Designing an antibody Fv against a BON domain protein

The surface our binder covers is one face of a BON domain-containing protein from Thermomonosporaceae, made up of a helix, the neighbouring strands and their loops.

Target sequence: MTDVPGYLAAHIQERLAAVAHELGIRVDVHGDVVYLRGEVVTEERRRAVEDAARGAAEGHRIRNEVSVVSAREPEGEETLS

Starting Fv: VH: QVQLQQSGAELVRPGTSVKISCKASGYDFADYLMGWVKQRPGHGLEWIGDILPVDGITNYNEKFKGKATLTADTSSSTAYMQLSSLTSEDSAVYFCATEKKRRLYWGQGTTLTVSS VL: DIQMTQSSSSFSVSLGDRTTITCKASEDVSKDLAWFQQKPGNAPRLLISGASTLQTGVPSRFSGSGSGKDYTLSITSLQTEDVATYYCQQYYSNIFTFGGGTKLEIK

Here is the predicted structure of the unmutated complex.
């Protein structure tokens, strides 16, 4: 914890992990806005990240800059469907 | 106390470029998004894009990619929008705007007229 | 790109009347919706954000409601200073879009 924006960003990061189950999302705070940055595999998960962040935003607007990217199936071991 | 002062009206020829400025005062310019809006008669308001001055990261309406280029100079607290390859469709009033503490502050508008 | 449609381009309204302005999004915008007022020669003024959150200094006769794709701005007792054009705007996506505007006039 170094300053108010850094404390808020860390708090939101913690909530993203706990509520949205996303560990790779970067949170930045500038002015009255929380910026969410990174990648998820579906729009549903992108929205879940934003919703989780709203729960701890402390009056900040959310700017959701998280990208939706398709997961590629790795070569090698694969489970049966 | 927050003020956005835009550069003056421009009358320019098609095919040229123009750079509109928005000088900010009364707040920490670097930490707040600066947005740009186009207004033509009969076409309402169109969001062009925004920039976060501290890191220079921009976000554009796809319609304006290649037309508008947003920059910011934190040392002068001034945001810029360059419009290129001007046509009559670019004739409009252009506004800069920023949000602080849930209030939106607008520049006075810059009228651009593109005339042959 | 989410299109915002305001079905009425203008209304003629009597002073003191209640009026409503509607706005329809082409996609669910999850209440990330703002309403602006603009008078001739002036920049737009933010009235409402979050579909229903009234901005500081905006008279309480203004209110907003809606969810999903359908949103409404209400004015419960129209005053002379409310004659203006009203725009909705979605900010659900980072590509913001505005409705075409609805002009209120006095009969």

Every structure and every binding outcome here is computed, not measured. Binder residues are marked HC (heavy chain) or LC (light chain), and unmarked residues belong to the target. Numbering is sequential along each chain, not by an antibody scheme. Each step mutates the current lead, initially the starting Fv, and is compared with it.

1. Q: HC Leu52 packs against His30 and Tyr35, while HC Asn59 grazes Arg63. If we introduce HC L52I and HC N59V, should we expect improvement? A: No, expect a steep decline. No reliable pose emerges. Isoleucine branches closer to the backbone than leucine and may fit the strands poorly, but either mutation could be responsible.

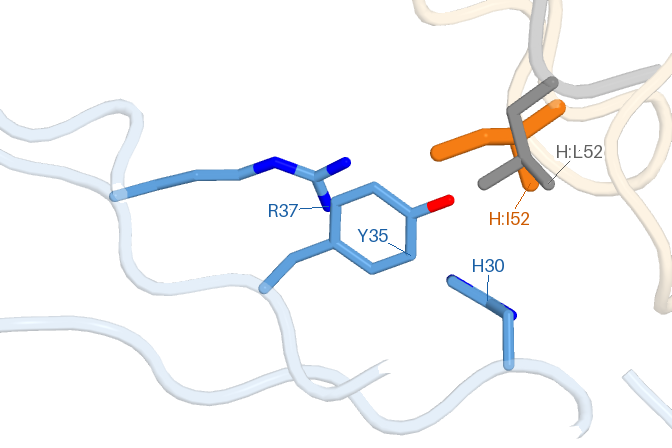
HC L52I beside His30, Tyr35 and Arg37, with the old side chain gray, the new one orange and target residues blue. In every panel, a dashed line is a polar contact in that particular model; the description keeps to bonds found in a majority of the models.

2. Q: LC Asp32 has no stable contact, and LC Tyr91 just brushes Arg61. Would LC D32T with LC Y91G hurt binding? A: No, they are predicted to help, and this becomes the current lead. The pose shifts, and HC Asp31 gains a hydrogen bond to the Gly31 backbone. The mutated positions gain no contacts, so any benefit is probably indirect.

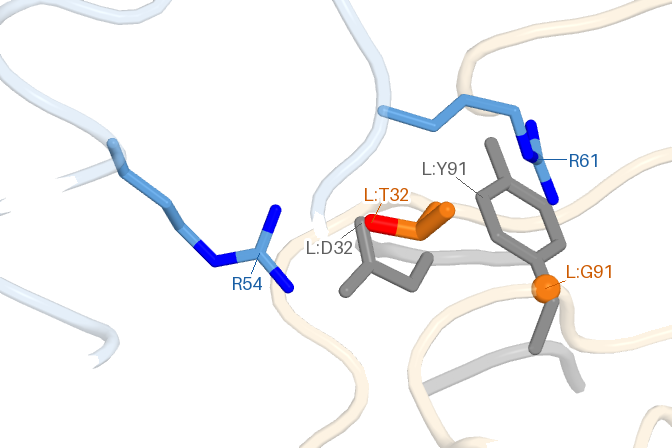
LC Y91G and LC D32T with Arg54 and Arg61, the old binder overlaid on the new pose.

3. Q: HC Asp31 hydrogen-bonds to His30 and Gly31, and HC Asp55 forms a salt bridge with Arg37. Would the HC D31Q, HC D55F variant bind less well? A: Yes, less well, the prediction says. HC Gln31 keeps only some of the old contacts, HC Phe55 rests on His30, and LC Tyr92 gains packing against Arg47. That packing apparently cannot repay the lost polar bonds.

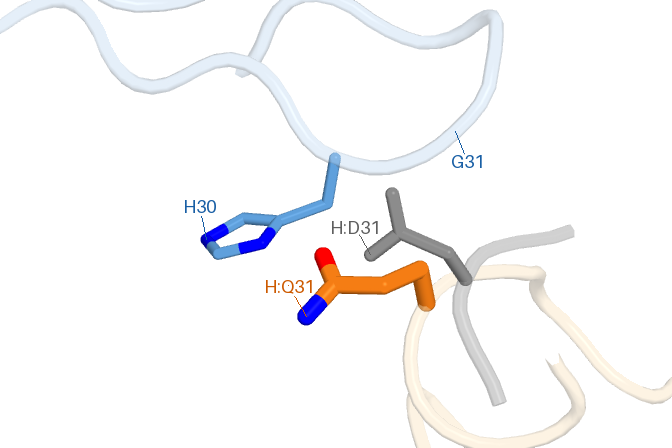
HC D31Q beside His30 and Gly31.

4. Q: HC Asp50 pairs with Arg63, and LC Phe96 lightly touches Arg61 and Arg63. In your opinion, do HC D50W and LC F96Y push affinity up or down? A: Sharply down, as modelled, with no dependable pose. Replacing an arginine's acidic partner with a bulky ring is a plausible cause, though the tyrosine may contribute.

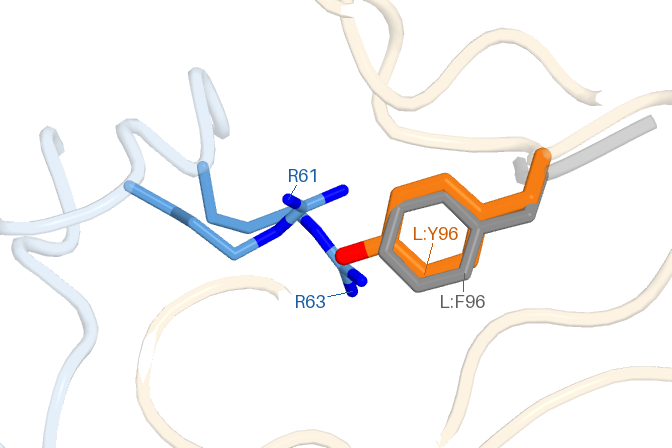
LC F96Y, overlaid on the earlier pose, with Arg61 and Arg63.

5. Q: HC Arg103 makes no lasting contact, and LC Gly91 grazes Arg61. Does binding rise after HC R103L and LC G91Q? A: Yes, predicted binding rises, giving a new current lead. HC Leu103 stays off the target, LC Gln91 brushes Arg54 and Arg61, and LC Tyr92 gains a backbone hydrogen bond to Arg54. That bond may help, as may shedding a positive charge opposite so many arginines.

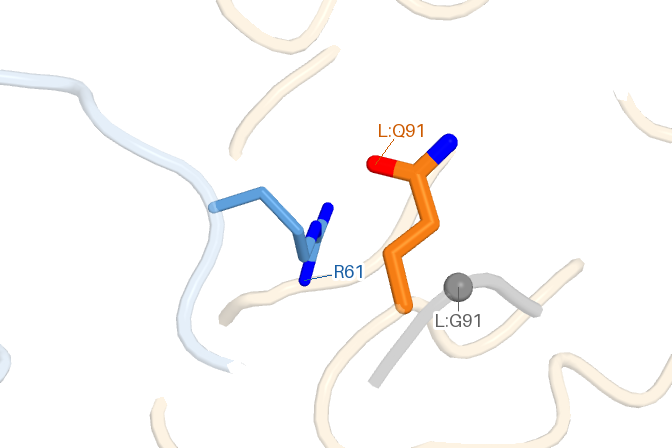
LC G91Q beside Arg61.

6. Q: HC Lys101 skims Asp32. LC Tyr92 packs along Arg47, Glu50 and Arg54, and hydrogen-bonds to Arg47, Asp51 and Arg54. Should we expect HC K101R with LC Y92F to improve the binder? A: No, expect a large decline. The complex cannot be placed with confidence. Phenylalanine lacks tyrosine's hydroxyl, a likely anchor to the helix, although that change is not tested alone.

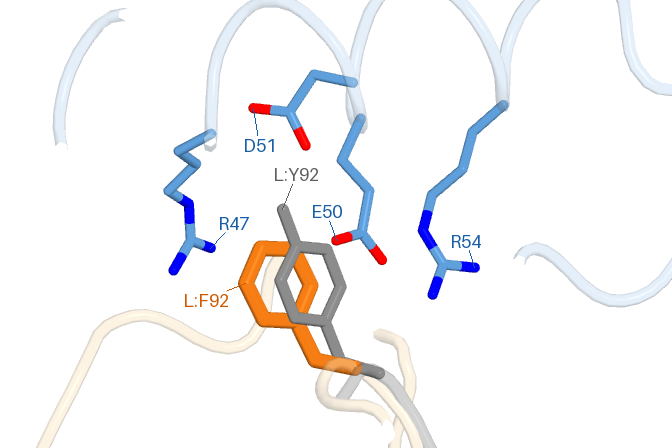
LC Y92F, overlaid on the earlier pose, with Arg47, Glu50, Asp51 and Arg54.

7. Q: HC Leu33 packs against Val33 and Arg61, and LC Tyr92 holds the helix. Would HC L33I and LC Y92H hurt binding? A: Yes, they are predicted to hurt badly. HC Ile33 contacts Asp32 instead, LC His92 has no stable partner, and HC Asn59 stops packing on Arg63. Histidine may be too short to replace tyrosine, and leucine's packing is lost too.

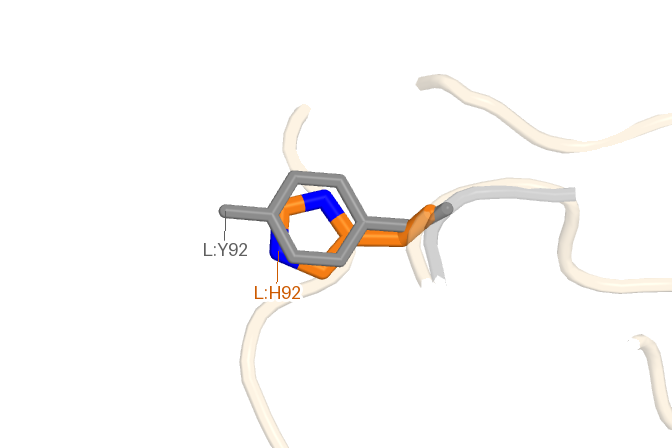
LC Y92H with the old binder overlaid on the new pose and no target residue near enough to draw.

8. Q: HC Ile57 packs on Tyr35, HC Lys101 skims Asp32, and LC Asn94 lies against Arg63 while hydrogen-bonding to the Asn64 backbone. Would HC I57L, HC K101Q and LC N94V together bind less well? A: Yes, far less well by prediction. HC Gln101 gains a backbone bond to Asp32, but HC Leu57 leaves Tyr35 and only grazes Arg37. LC Val94 keeps the packing without the hydrogen bond, and LC Tyr92 loses its backbone bond to Arg54. Several small losses probably add up.

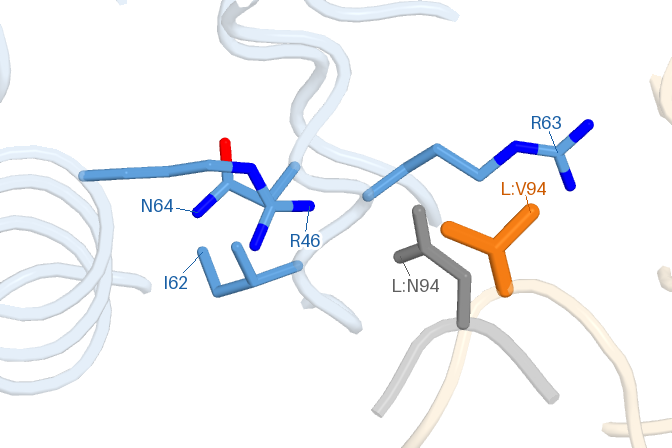
LC N94V with Arg46, Ile62, Arg63 and Asn64.

9. Q: HC Asp31 packs on Gly31 and bonds backbone to backbone with Asp32, HC Asp55 now hydrogen-bonds to His30 and Tyr35, and LC Glu27 pairs with Arg47. Which way do HC D31K, HC D55Y and LC E27Y push affinity? A: Far down, as computed. HC Lys31 keeps the old contacts and adds a salt bridge to Asp3, but HC Tyr55 only packs on His30 and LC Tyr27 loses contact. The lost polar bonds seem to outweigh the new bridge.

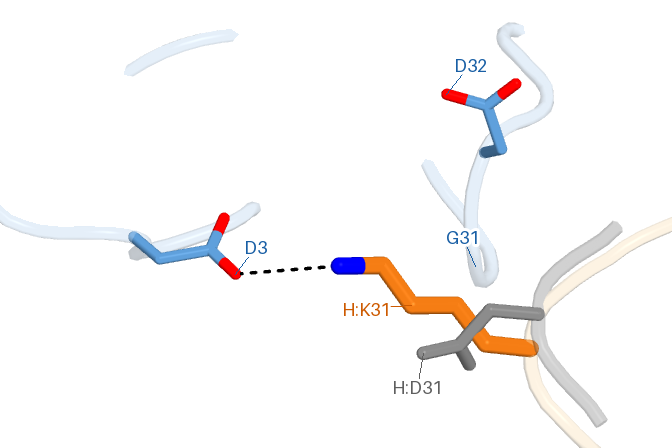
HC D31K with Asp3, Gly31 and Asp32.

10. Q: HC Glu99 pairs with Arg61, LC Thr32 grazes Arg54, and LC Gln91 brushes both. Does binding rise after HC E99D, LC T32D and LC Q91G? A: Yes, it is predicted to rise, and this becomes the current lead. HC Asp99 keeps the bridge, though near the like-charged Asp32. LC Asp32 now bridges Arg54 and Arg61, and the LC Gly91 backbone hydrogen-bonds to both. HC Arg102 packs on Arg61 despite their shared charge, and LC Asn94 adds a backbone bond to Arg63, while HC Asn59 loses its packing there. Glycine may make room for the arginines to reach LC Asp32, which was idle in the starting design.

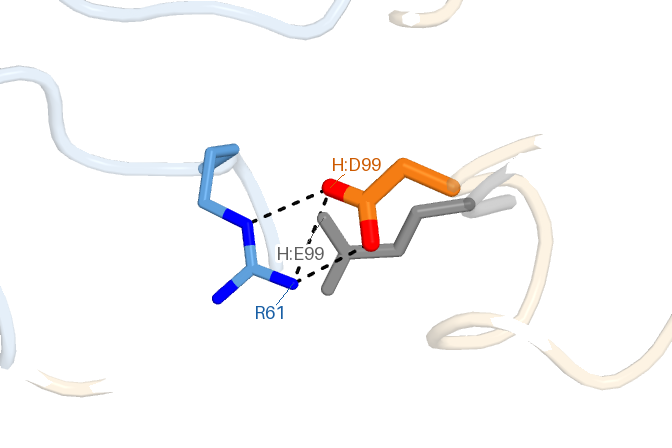
HC E99D beside Arg61.

11. Q: HC Asp99 pairs with Arg61, and LC Ser30 lightly touches Arg47 and Asp51. With HC D99R and LC S30N, should we expect improvement? A: No, expect a severe decline, with no trustworthy pose. The charge reversal probably turns attraction to Arg61 into repulsion.

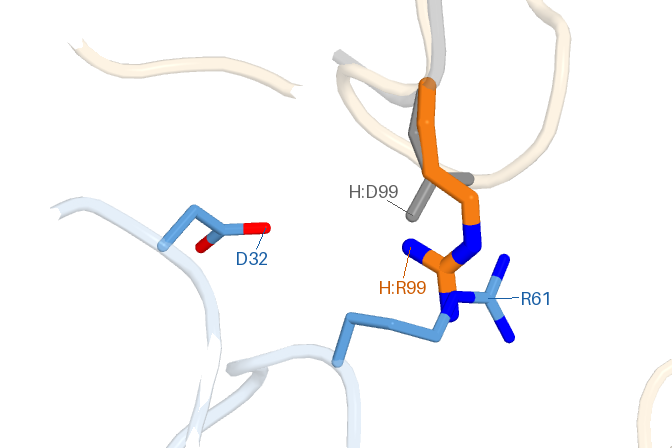
HC D99R, overlaid on the earlier pose, with Asp32 and Arg61.

12. Q: HC Asn59 grazes Arg63, and HC Arg102 packs against the like-charged Arg61. Would HC N59E and HC R102Y hurt binding? A: Yes, heavily, according to the prediction. No reliable pose forms. Both mutations look sensible by charge alone, and the contacts do not explain the result.

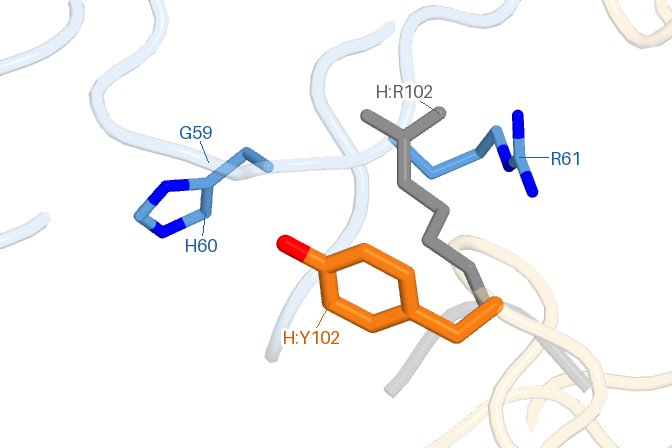
HC R102Y, overlaid on the earlier pose, with Gly59, His60 and Arg61.

13. Q: LC Asp28 holds Arg47 by a salt bridge, packing and a backbone bond, while LC Tyr92 lies along the helix. Would the LC D28G, LC Y92K variant bind less well? A: Yes, much less well in the model. The pose shifts, neither new residue finds a steady partner, and LC Asp32 and LC Gly91 lose Arg54. Removing two anchors appears to release the helix.

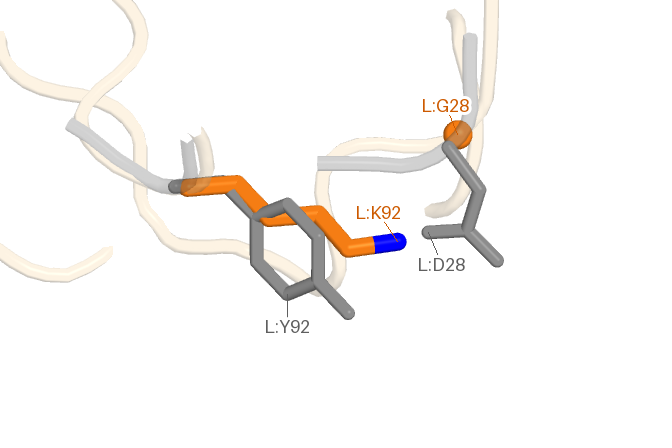
LC Y92K and LC D28G with the old binder overlaid on the new pose and no target residue within drawing range.

14. Q: HC Leu52 packs against His30, Val33 and Tyr35, and LC Phe96 against Arg61. Would you say HC L52D and LC F96Y push affinity up or down? A: Steeply down, by prediction. HC Asp52 hydrogen-bonds to His30 and Tyr35, LC Tyr96 adds a bond to Arg61, and HC Asn59 packs on Arg63. However, HC Leu33 loses Arg61, and HC Asp55 loses its His30 packing and Tyr35 bond. Burying a charge on this hydrophobic patch may cost more than the new bonds return.

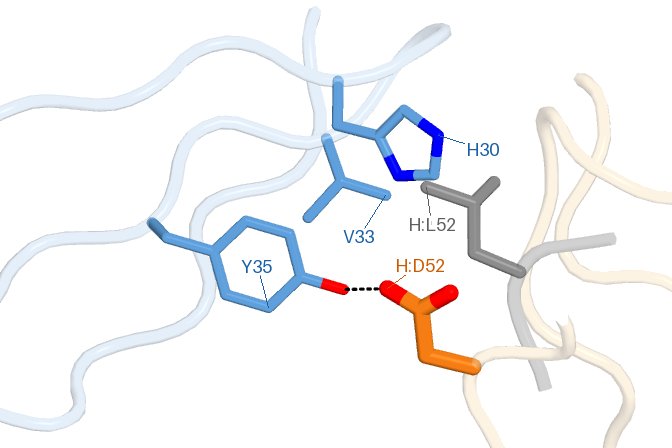
HC L52D with His30, Val33 and Tyr35.

15. Q: HC Asn59 grazes Arg63, LC Asp28 holds Arg47, and LC Ser30 brushes Arg47 and Asp51. Does binding rise after HC N59T, LC D28R and LC S30A? A: No, predicted binding stays about flat, so the current lead stands. HC Thr59 still grazes Arg63, and LC Ala30 loses contact. LC Arg28 pairs with Asp51 while LC Glu27 takes over Arg47, an exchange that seems to break even.

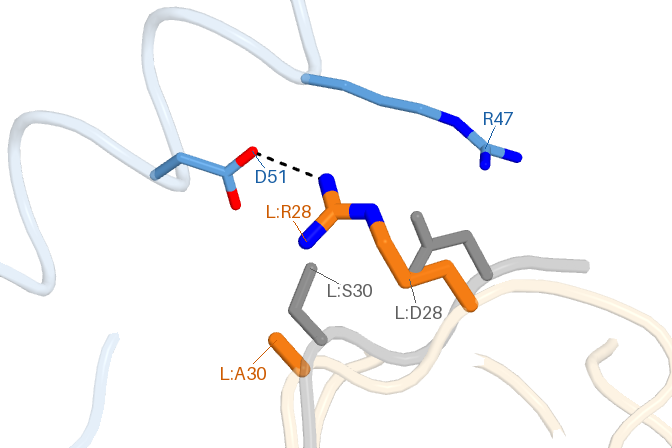
LC D28R and LC S30A with Arg47 and Asp51.

16. Q: HC Tyr32 packs on Asp32, and LC Tyr92 spans Arg47, Glu50, Asp51 and Arg54. Should we expect HC Y32F with LC Y92R to improve the binder? A: No, expect a decline. HC Phe32 keeps its packing. LC Arg92 bridges Glu50 and Asp51 but sits close to Arg54, which LC Asp32 and LC Gly91 both lose. LC Asp28 also loses its bridge to Arg47. The added charge probably disturbs the helix's arginines.

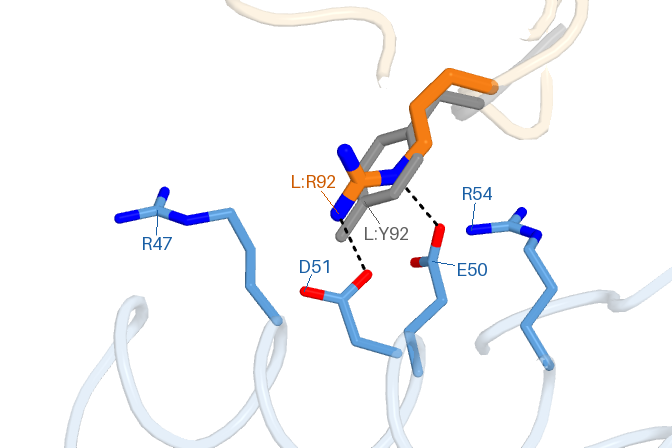
LC Y92R with Arg47, Glu50, Asp51 and Arg54.

17. Q: HC Tyr32 rests on Asp32, and HC Asp99 bridges Arg61. Would HC Y32R and HC D99R hurt binding? A: Yes, they are predicted to hurt greatly, leaving no dependable pose. HC D99R also features in step 11, which strengthens the suspicion that Arg61 needs an acid opposite it.

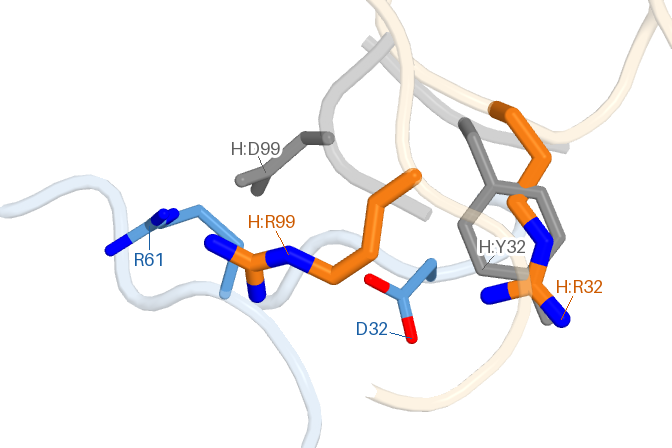
HC D99R and HC Y32R, overlaid on the earlier pose, with Asp32 and Arg61.

18. Q: The LC Gly91 backbone bonds to Arg54 and Arg61, and LC Phe96 packs on Arg61. Would the LC G91H, LC F96P variant bind less well? A: Yes, far less well, as computed. The pose shifts, LC His91 only grazes Gly59, and LC Pro96 loses contact. HC residues 31 to 33 rearrange their contacts, while HC Asp50 loses Arg63 and HC Leu52 loses His30. A larger side chain and a rigid proline may distort the loop cradling Arg61.

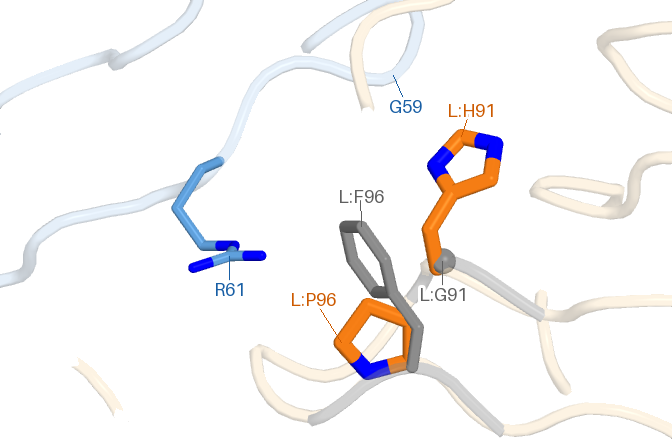
LC G91H and LC F96P with Gly59 and Arg61, the old binder overlaid on the new pose.

The best design overall comes from step 10 and is predicted to bind far better than the start, with a confidently modelled interface. It carries HC E99D, HC R103L and LC Y91G, with LC position 32 back at aspartate.

Final Fv: VH: QVQLQQSGAELVRPGTSVKISCKASGYDFADYLMGWVKQRPGHGLEWIGDILPVDGITNYNEKFKGKATLTADTSSSTAYMQLSSLTSEDSAVYFCATDKKRLLYWGQGTTLTVSS VL: DIQMTQSSSSFSVSLGDRTTITCKASEDVSKDLAWFQQKPGNAPRLLISGASTLQTGVPSRFSGSGSGKDYTLSITSLQTEDVATYYCQQGYSNIFTFGGGTKLEIK

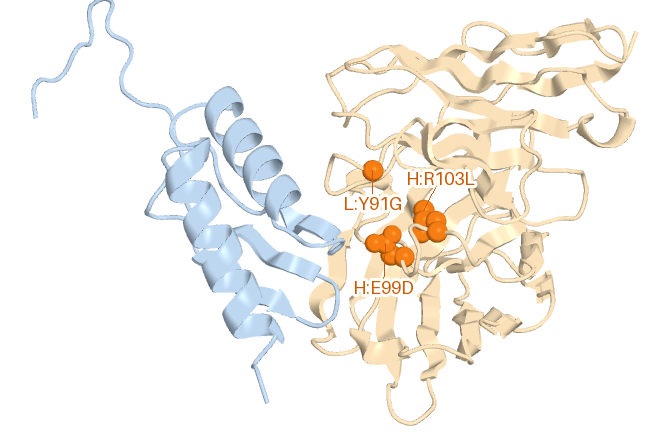
The final complex, with the target pale blue, the binder pale orange and side chains that differ from the start as orange spheres.

What does this target want? Mutations always come in groups here, so single positions are judged by inference. The predictions favor acids facing the arginines: HC Asp50 for Arg63, HC Asp99 for Arg61, LC Asp32 for Arg54 and Arg61, and LC Asp28 or LC Glu27 for Arg47. On the helix they favor LC Tyr92, with both ring and hydroxyl, beside a small LC Gly91. On the strands they favor hydrophobic packing from HC Leu33, HC Leu52, HC Ile57 and LC Phe96, edged by hydrogen bonds from HC Asp31, HC Asp55 and LC Asn94. They argue against a positive charge at HC 99, a charge at HC 52, bulky rings in place of the acids, and any new salt bridge bought at the cost of several existing contacts.